# Side-chain replacements at a nanobody interface

The target is an ABC-type sugar transport system substrate-binding protein from Sphingomonas.

Target sequence: MSRLSMRRTLIAMAATAALPALAAAAPGGETIYVHQYFSDDSYTEQVGRELDRCTQQGVQAGTLFGTWTPYVIDTPTAICRDGNKYPLE

Starting nanobody, numbered sequentially: QVQLQESGGGLVQPGGSLRLSCIASGRVPSLKRMGWFRQVPGKERTFVSGIRLSRSATYYVNSVKGRFTISRDRAKNTVYLQMNSLKPEDTAVYYCAAAESEGAPFYWGQGTQVTVSS

The predicted pose of the binder on its target:
Amino acid sequence: MSRLSMRRTLIAMAATAALPALAAAAPGGETIYVHQYFSDDSYTEQVGRELDRCTQQGVQAGTLFGTWTPYVIDTPTAICRDGNKYPLE
Amino acid sequence: QVQLQESGGGLVQPGGSLRLSCIASGRVPSLKRMGWFRQVPGKERTFVSGIRLSRSATYYVNSVKGRFTISRDRAKNTVYLQMNSLKPEDTAVYYCAAAESEGAPFYWGQGTQVTVSS
């Protein structure tokens, strides 16, 4: 029991070191999107575009270029945490 | 499904005000965006104002900035368009629109007439 428990503990310690990095990234991160606005439900003619901004207060709406429409494709680009961008996973 | 019902249109003098309402019912939690469009006879429907429900970010066509205000009441699933300093060129049928996630059906209300004339 004790020897098997110590070997599982060593493996768990190595796995636990990897887990803190994943946990810290998930709770504090918010996805940044590019929003593309299309003229109709065929999604062929883009009429507008908006890139979210990463700020210290979190993700904020960016400048809208062109026209807002209800026909939108949202594409993730990065993770925002405390004003810094991180790669998508 | 989502149903949209507009109200608040009418006849008003130049410089006057109206408040449009759009009540959403049905699968409301799936909605990501709501907004207002308007249409003059013989022309295509054009954007007026929109709101991103998760961000509460608001958008306006340049011709209405400073005069129109979009807002929402989360508890009533209602979006408002406060229209101030109305001009004859604001005369149109105003449509409420709502969108779910990308690739999902888009919803339109039946429209409400706004007429601005002396």

All structures and binding outcomes here are computed predictions, not measurements.

## Around target P70 and D74

In the first trial, modelling places F106→N below the parent, the best design so far. The binder's F106, in CDR3, rests against target P70 and Y71, while the variant has no reliable pose. A small polar amide is probably a poor substitute for an aromatic ring on this surface.

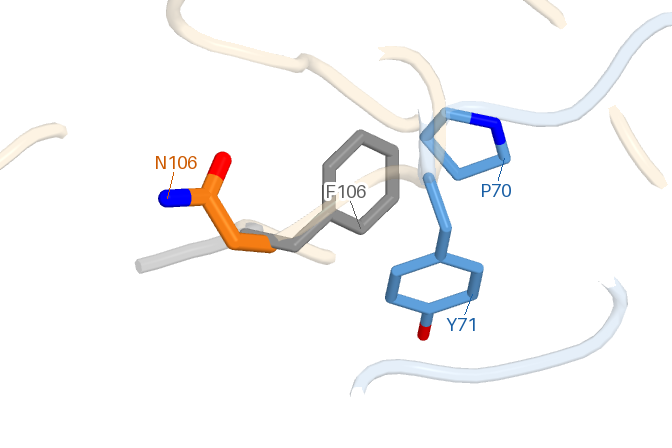
F106→N beside target P70 and Y71, with the old side chain gray, the new one orange and target residues blue. In every panel, a dashed line is a polar contact in that particular model; the text counts only contacts that most of the models share.

With R33→D, Y59→H and E102→M together, interaction is predicted to be disfavored. In the parent, CDR1's R33 forms a salt bridge with target D74, hydrogen-bonds to target H35 and lies against target W68 and V72. CDR2's Y59 meets target E50, L64 and W68, and CDR3's E102 grazes target V72 and D74. The charge reversal at 33 is a plausible cause, but the variant's placement is uncertain and the effects cannot be separated.

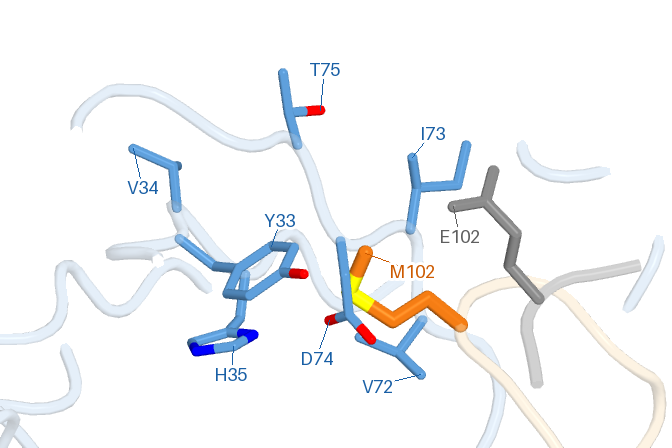
E102→M near target V72, I73 and D74.

With G103→N installed, the nanobody is expected to be a roughly equivalent binder, so the parent stays. This CDR3 residue goes from brushing target Y43 to leaning on target I73, while the binder's framework F47 loses target T67. The gain and loss may offset each other.

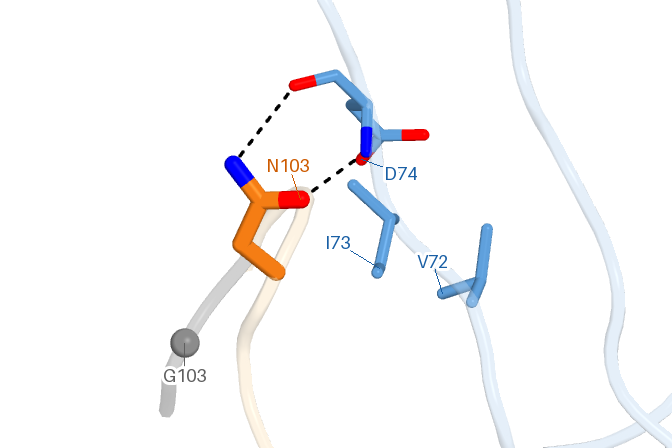
G103→N with target V72, I73 and D74.

## Around target H35 and W68

Modelling ranks the CDR2 combination G50→V, R52→N and R55→M below the parent. The binder's R52 forms salt bridges with target E50 and D52 and a hydrogen bond to target H35. Its R55 pairs with target E30 and touches target V59, and its G50 skims target W68. The variant removes two positive charges, adds bulk at the glycine and yields no dependable pose.

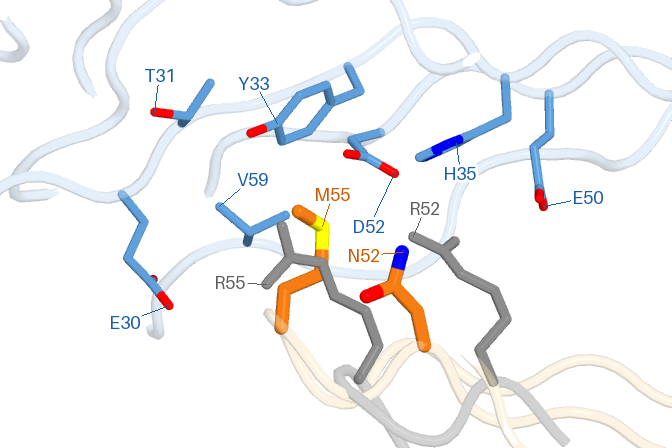
R52→N and R55→M near target E30, H35, E50, D52 and V59.

Under R33→F alone, the predicted interaction is disfavored, and the binder's position is unresolved. Phenylalanine could in principle cover target W68 and V72, but it cannot supply arginine's bonds to target H35 and D74. Those polar links seem to matter.

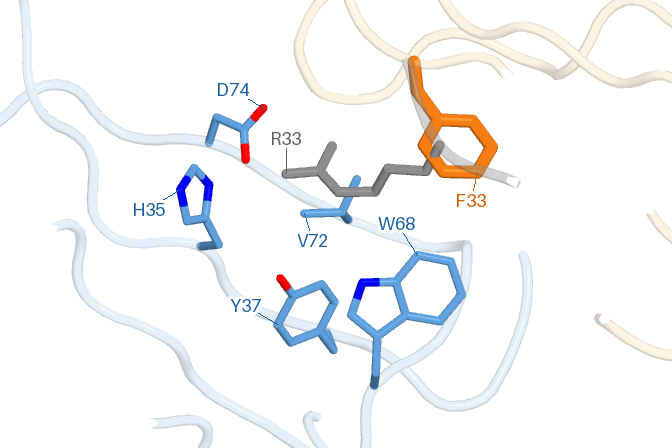
R33→F among target H35, Y37, W68, V72 and D74.

Carrying only G50→V, the nanobody is predicted to be an inferior binder, again without a trustworthy pose. The glycine's contact with target W68 is faint, but a branched side chain may crowd that ring.

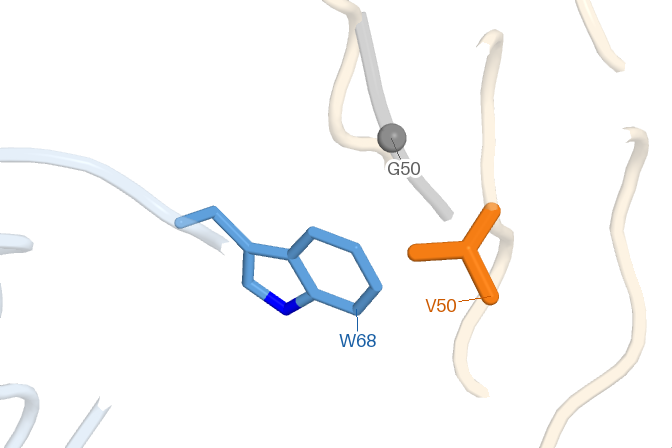
G50→V beside target W68.

The calculation puts I51→A, R52→Q and R55→T, all in CDR2, behind the parent. The binder's I51 hardly reaches target W68, whereas the two arginines pair with target E30, E50 and D52. Losing charge may explain the result, though no pose is secure and no replacement is isolated.

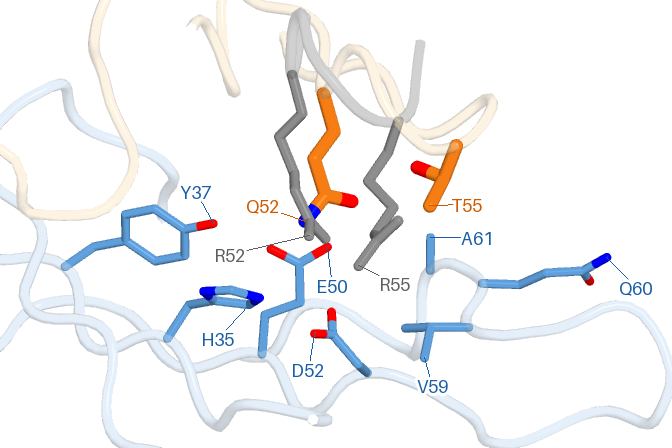
R52→Q and R55→T near target H35, E50, D52 and V59.

With G35→K in CDR1, interaction is expected to be disfavored. This binder glycine also just touches target W68, and the variant cannot be placed with confidence. A long, charged side chain probably finds too little room.

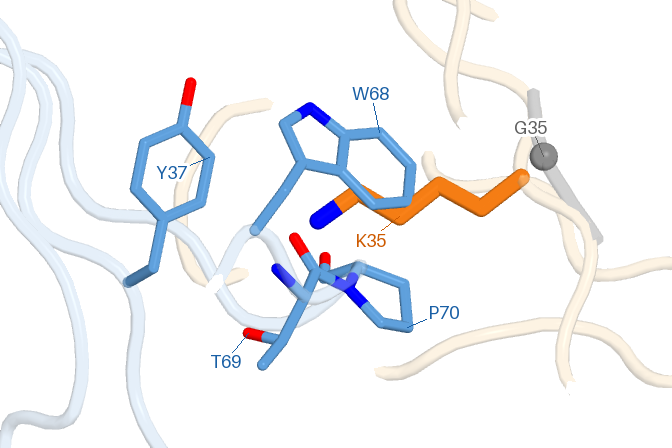
G35→K near target Y37, W68, T69 and P70.

G50→P is predicted to give a poorer binder, with no settled pose. Like valine, proline adds bulk beside target W68 and restricts the backbone, so the binder may need glycine's small size or flexibility here.

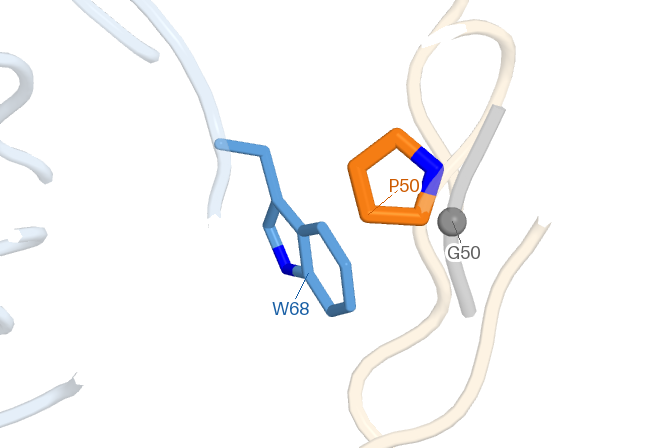
G50→P beside target W68.

## From target D74 to the strands at E50 and V59

Modelling places K32→T, in CDR1, above the parent. The lysine has no consistent target contact, and threonine only grazes target D74. The binder's neighboring R33, however, gains contact with target Y37, while its F47 loses target T67. The benefit may be indirect, through the seating of R33. This variant becomes the parent.

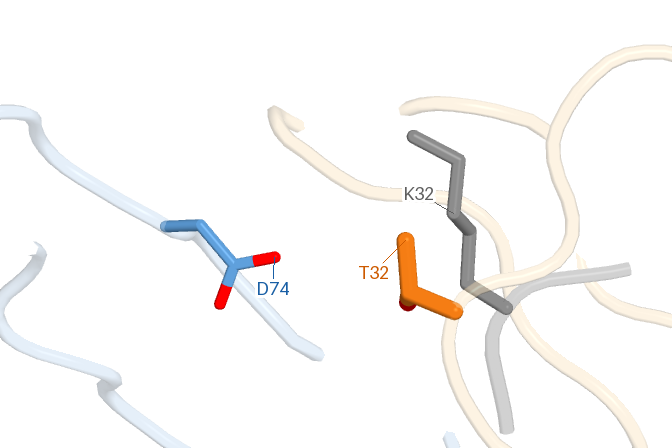
K32→T near target D74.

Under R55→L, A99→I and E100→N together, the predicted interaction is favored. Binder position 55 gives up its salt bridge to target E30, and leucine spreads from target V59 onto Q60 and A61. In CDR3, I99 keeps alanine's contact with target P70 and adds target W68. Position 100 loses a faint touch on target V72, and the binder's F106 loses one with target D41. Broader nonpolar packing may be responsible, but no single replacement can be credited. All three are carried forward.

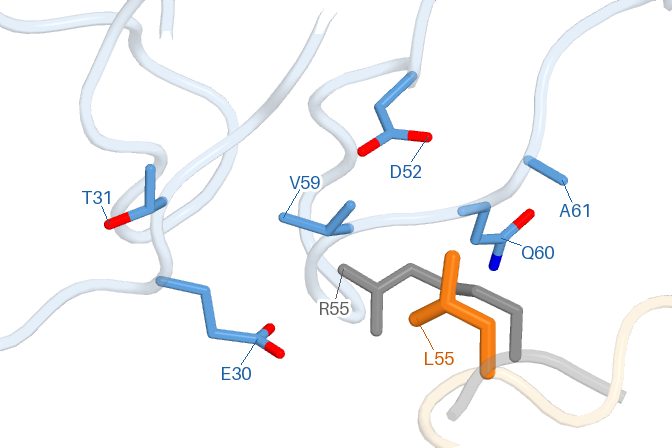
R55→L with target E30, V59, Q60 and A61.

With R52→W installed, the nanobody is expected to be a far inferior binder, and no convincing pose emerges. Tryptophan is bulky and neutral, so it cannot replace the salt bridges to target E50 and D52.

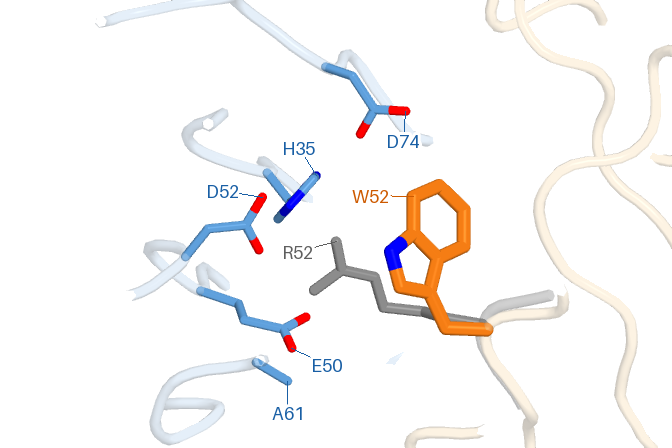
R52→W near target H35, E50 and D52.

The calculation ranks Y59→F ahead of the parent. Removing the hydroxyl ends a hydrogen bond to target E50, but the ring still sits against target E50, L64 and W68. Elsewhere, the binder's R52 gains target W68, and its S101 meets target D74 and hydrogen-bonds to that residue's backbone. The binder's R33 loses target V72, and its I99 loses target W68. Ring packing appears to matter more than the hydroxyl, whose removal may let the interface resettle. This variant is the new parent.

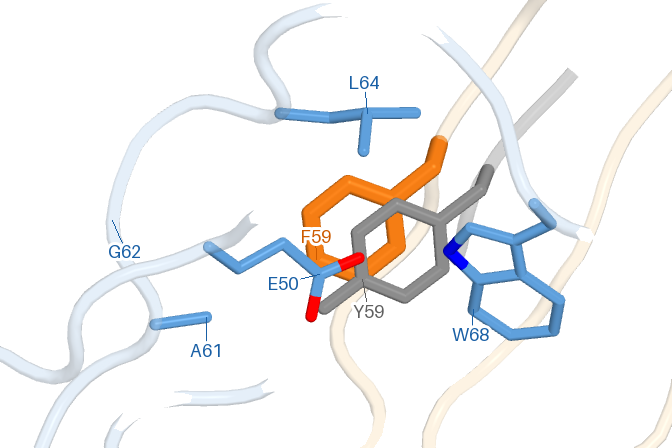
Y59→F against target E50, L64 and W68.

## The rim and center of the interface

Under A104→L in CDR3, the predicted interaction is essentially unaffected, and the parent is retained. Neither residue keeps contact with the target, so the added nonpolar surface apparently goes unused.

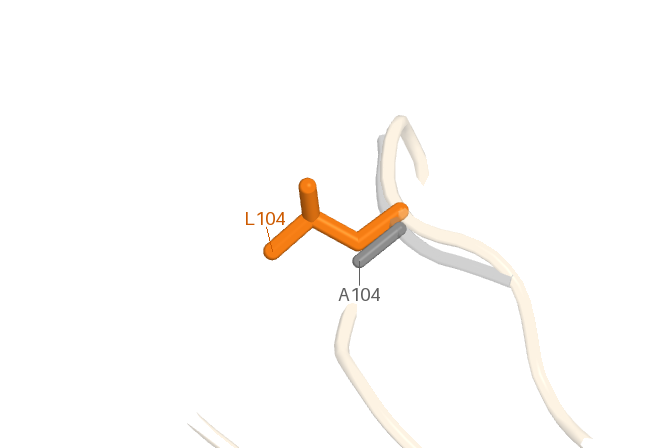
A104→L, with no target residue close enough to be drawn.

A57→K, in CDR2, is predicted to make a much poorer binder. Lysine presses against target A61, which alanine only brushes, and the binder's R33 regains target V72. Yet the binder's R52 loses target W68, its S101 loses the backbone bond to target D74, and its E102 loses target Y43. The long side chain may shift the whole binder, making one closer contact costly elsewhere.

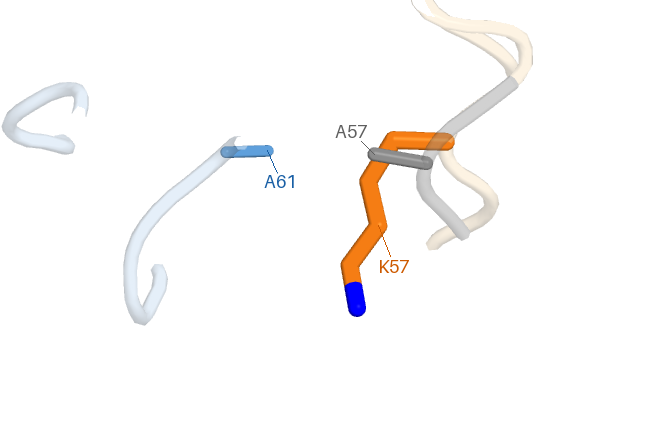
A57→K beside target A61.

Modelling places S54→R about level with the parent, which stays. Serine at this CDR2 position has no lasting target contact, while arginine lies against target E30 and forms a salt bridge. An exposed ion pair may gain little over the same charges surrounded by water.

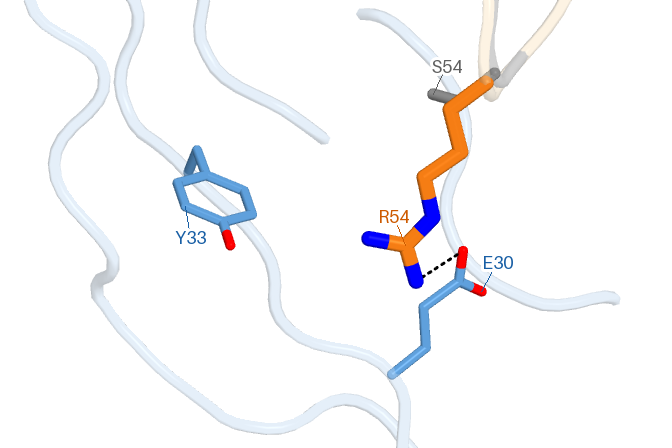
S54→R near target E30 and Y33.

With F106→V, interaction is expected to be disfavored. Valine still touches target P70 and Y71, and the binder's R33 and I99 regain target V72 and W68, respectively. However, the binder's F37 loses target T69, its R52 loses target W68, and its S101 loses the bond to target D74. Taken with the asparagine trial, this suggests that the large ring helps seat the binder.

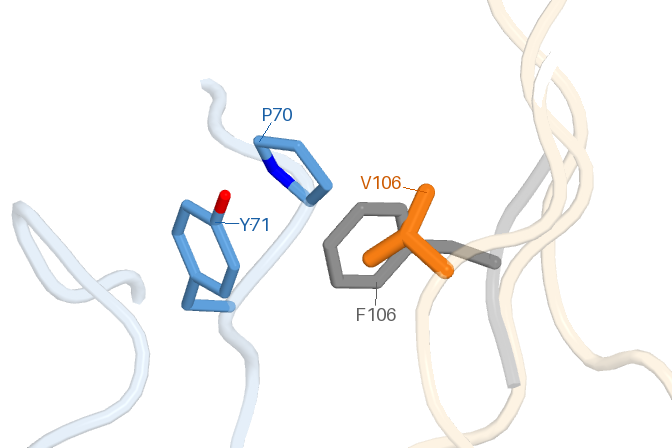
F106→V against target P70 and Y71.

With R52→K installed, the nanobody is predicted to be a far inferior binder, and its pose is uncertain. Lysine keeps the charge but lacks arginine's flat, branched tip, which in the parent engages target H35, E50 and D52 while the side chain also meets target W68. Together with the neutral replacements, this suggests that both charge and geometry are needed.

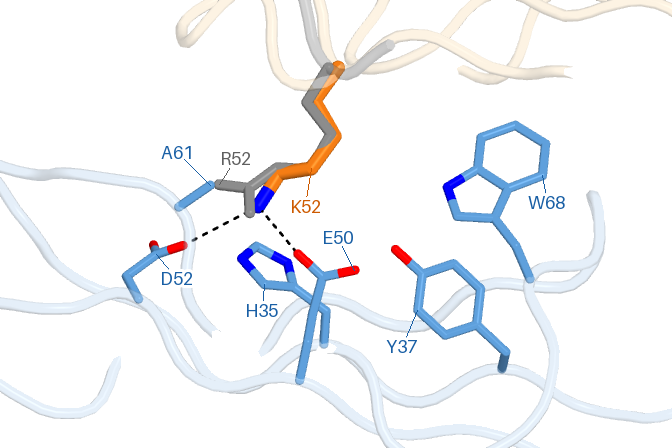
R52→K among target H35, E50, D52 and W68.

## What this target wants from a binder

The best design carries K32→T, R55→L, Y59→F, A99→I and E100→N. It is predicted to bind far better than the start, with a confidently modelled interface.

Final sequence: QVQLQESGGGLVQPGGSLRLSCIASGRVPSLTRMGWFRQVPGKERTFVSGIRLSLSATFYVNSVKGRFTISRDRAKNTVYLQMNSLKPEDTAVYYCAAINSEGAPFYWGQGTQVTVSS

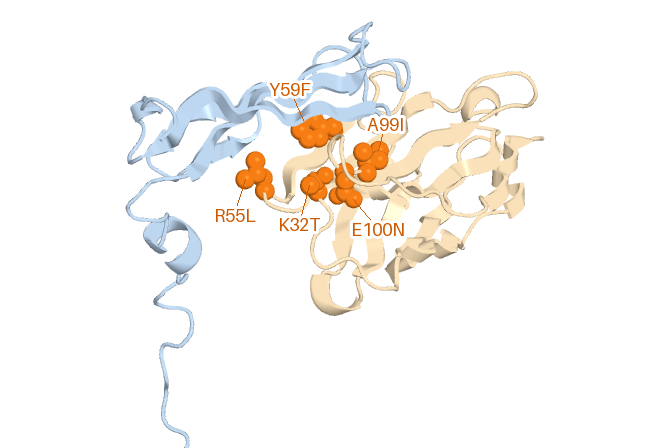
The whole final complex, with the target pale blue, the binder pale orange and side chains that differ from the start as orange spheres.

The predictions favor two arginine anchors. The binder's R33 pairs with target D74 and hydrogen-bonds to target H35 and Y37, while its R52 links target H35, E50 and D52.

Around these, they favor aromatic and nonpolar packing. The binder's F37, F47 and F59 surround target W68, and its I99, F106 and W108 cover target P70. Its L55 lies along target V59 to A61, though leucine's own contribution is not isolated. CDR3 adds hydrogen bonds to the target backbone, from S101 to target D74 and from E102 to target V72. Threonine is preferred to lysine at binder position 32.

The predictions argue against replacing either anchor, even with lysine at 52, and against shrinking the binder's F106. They favor keeping its G35, G50 and A57 small. Larger side chains tried at binder positions 54, 103 and 104 bring no clear predicted gain, even where they add a contact.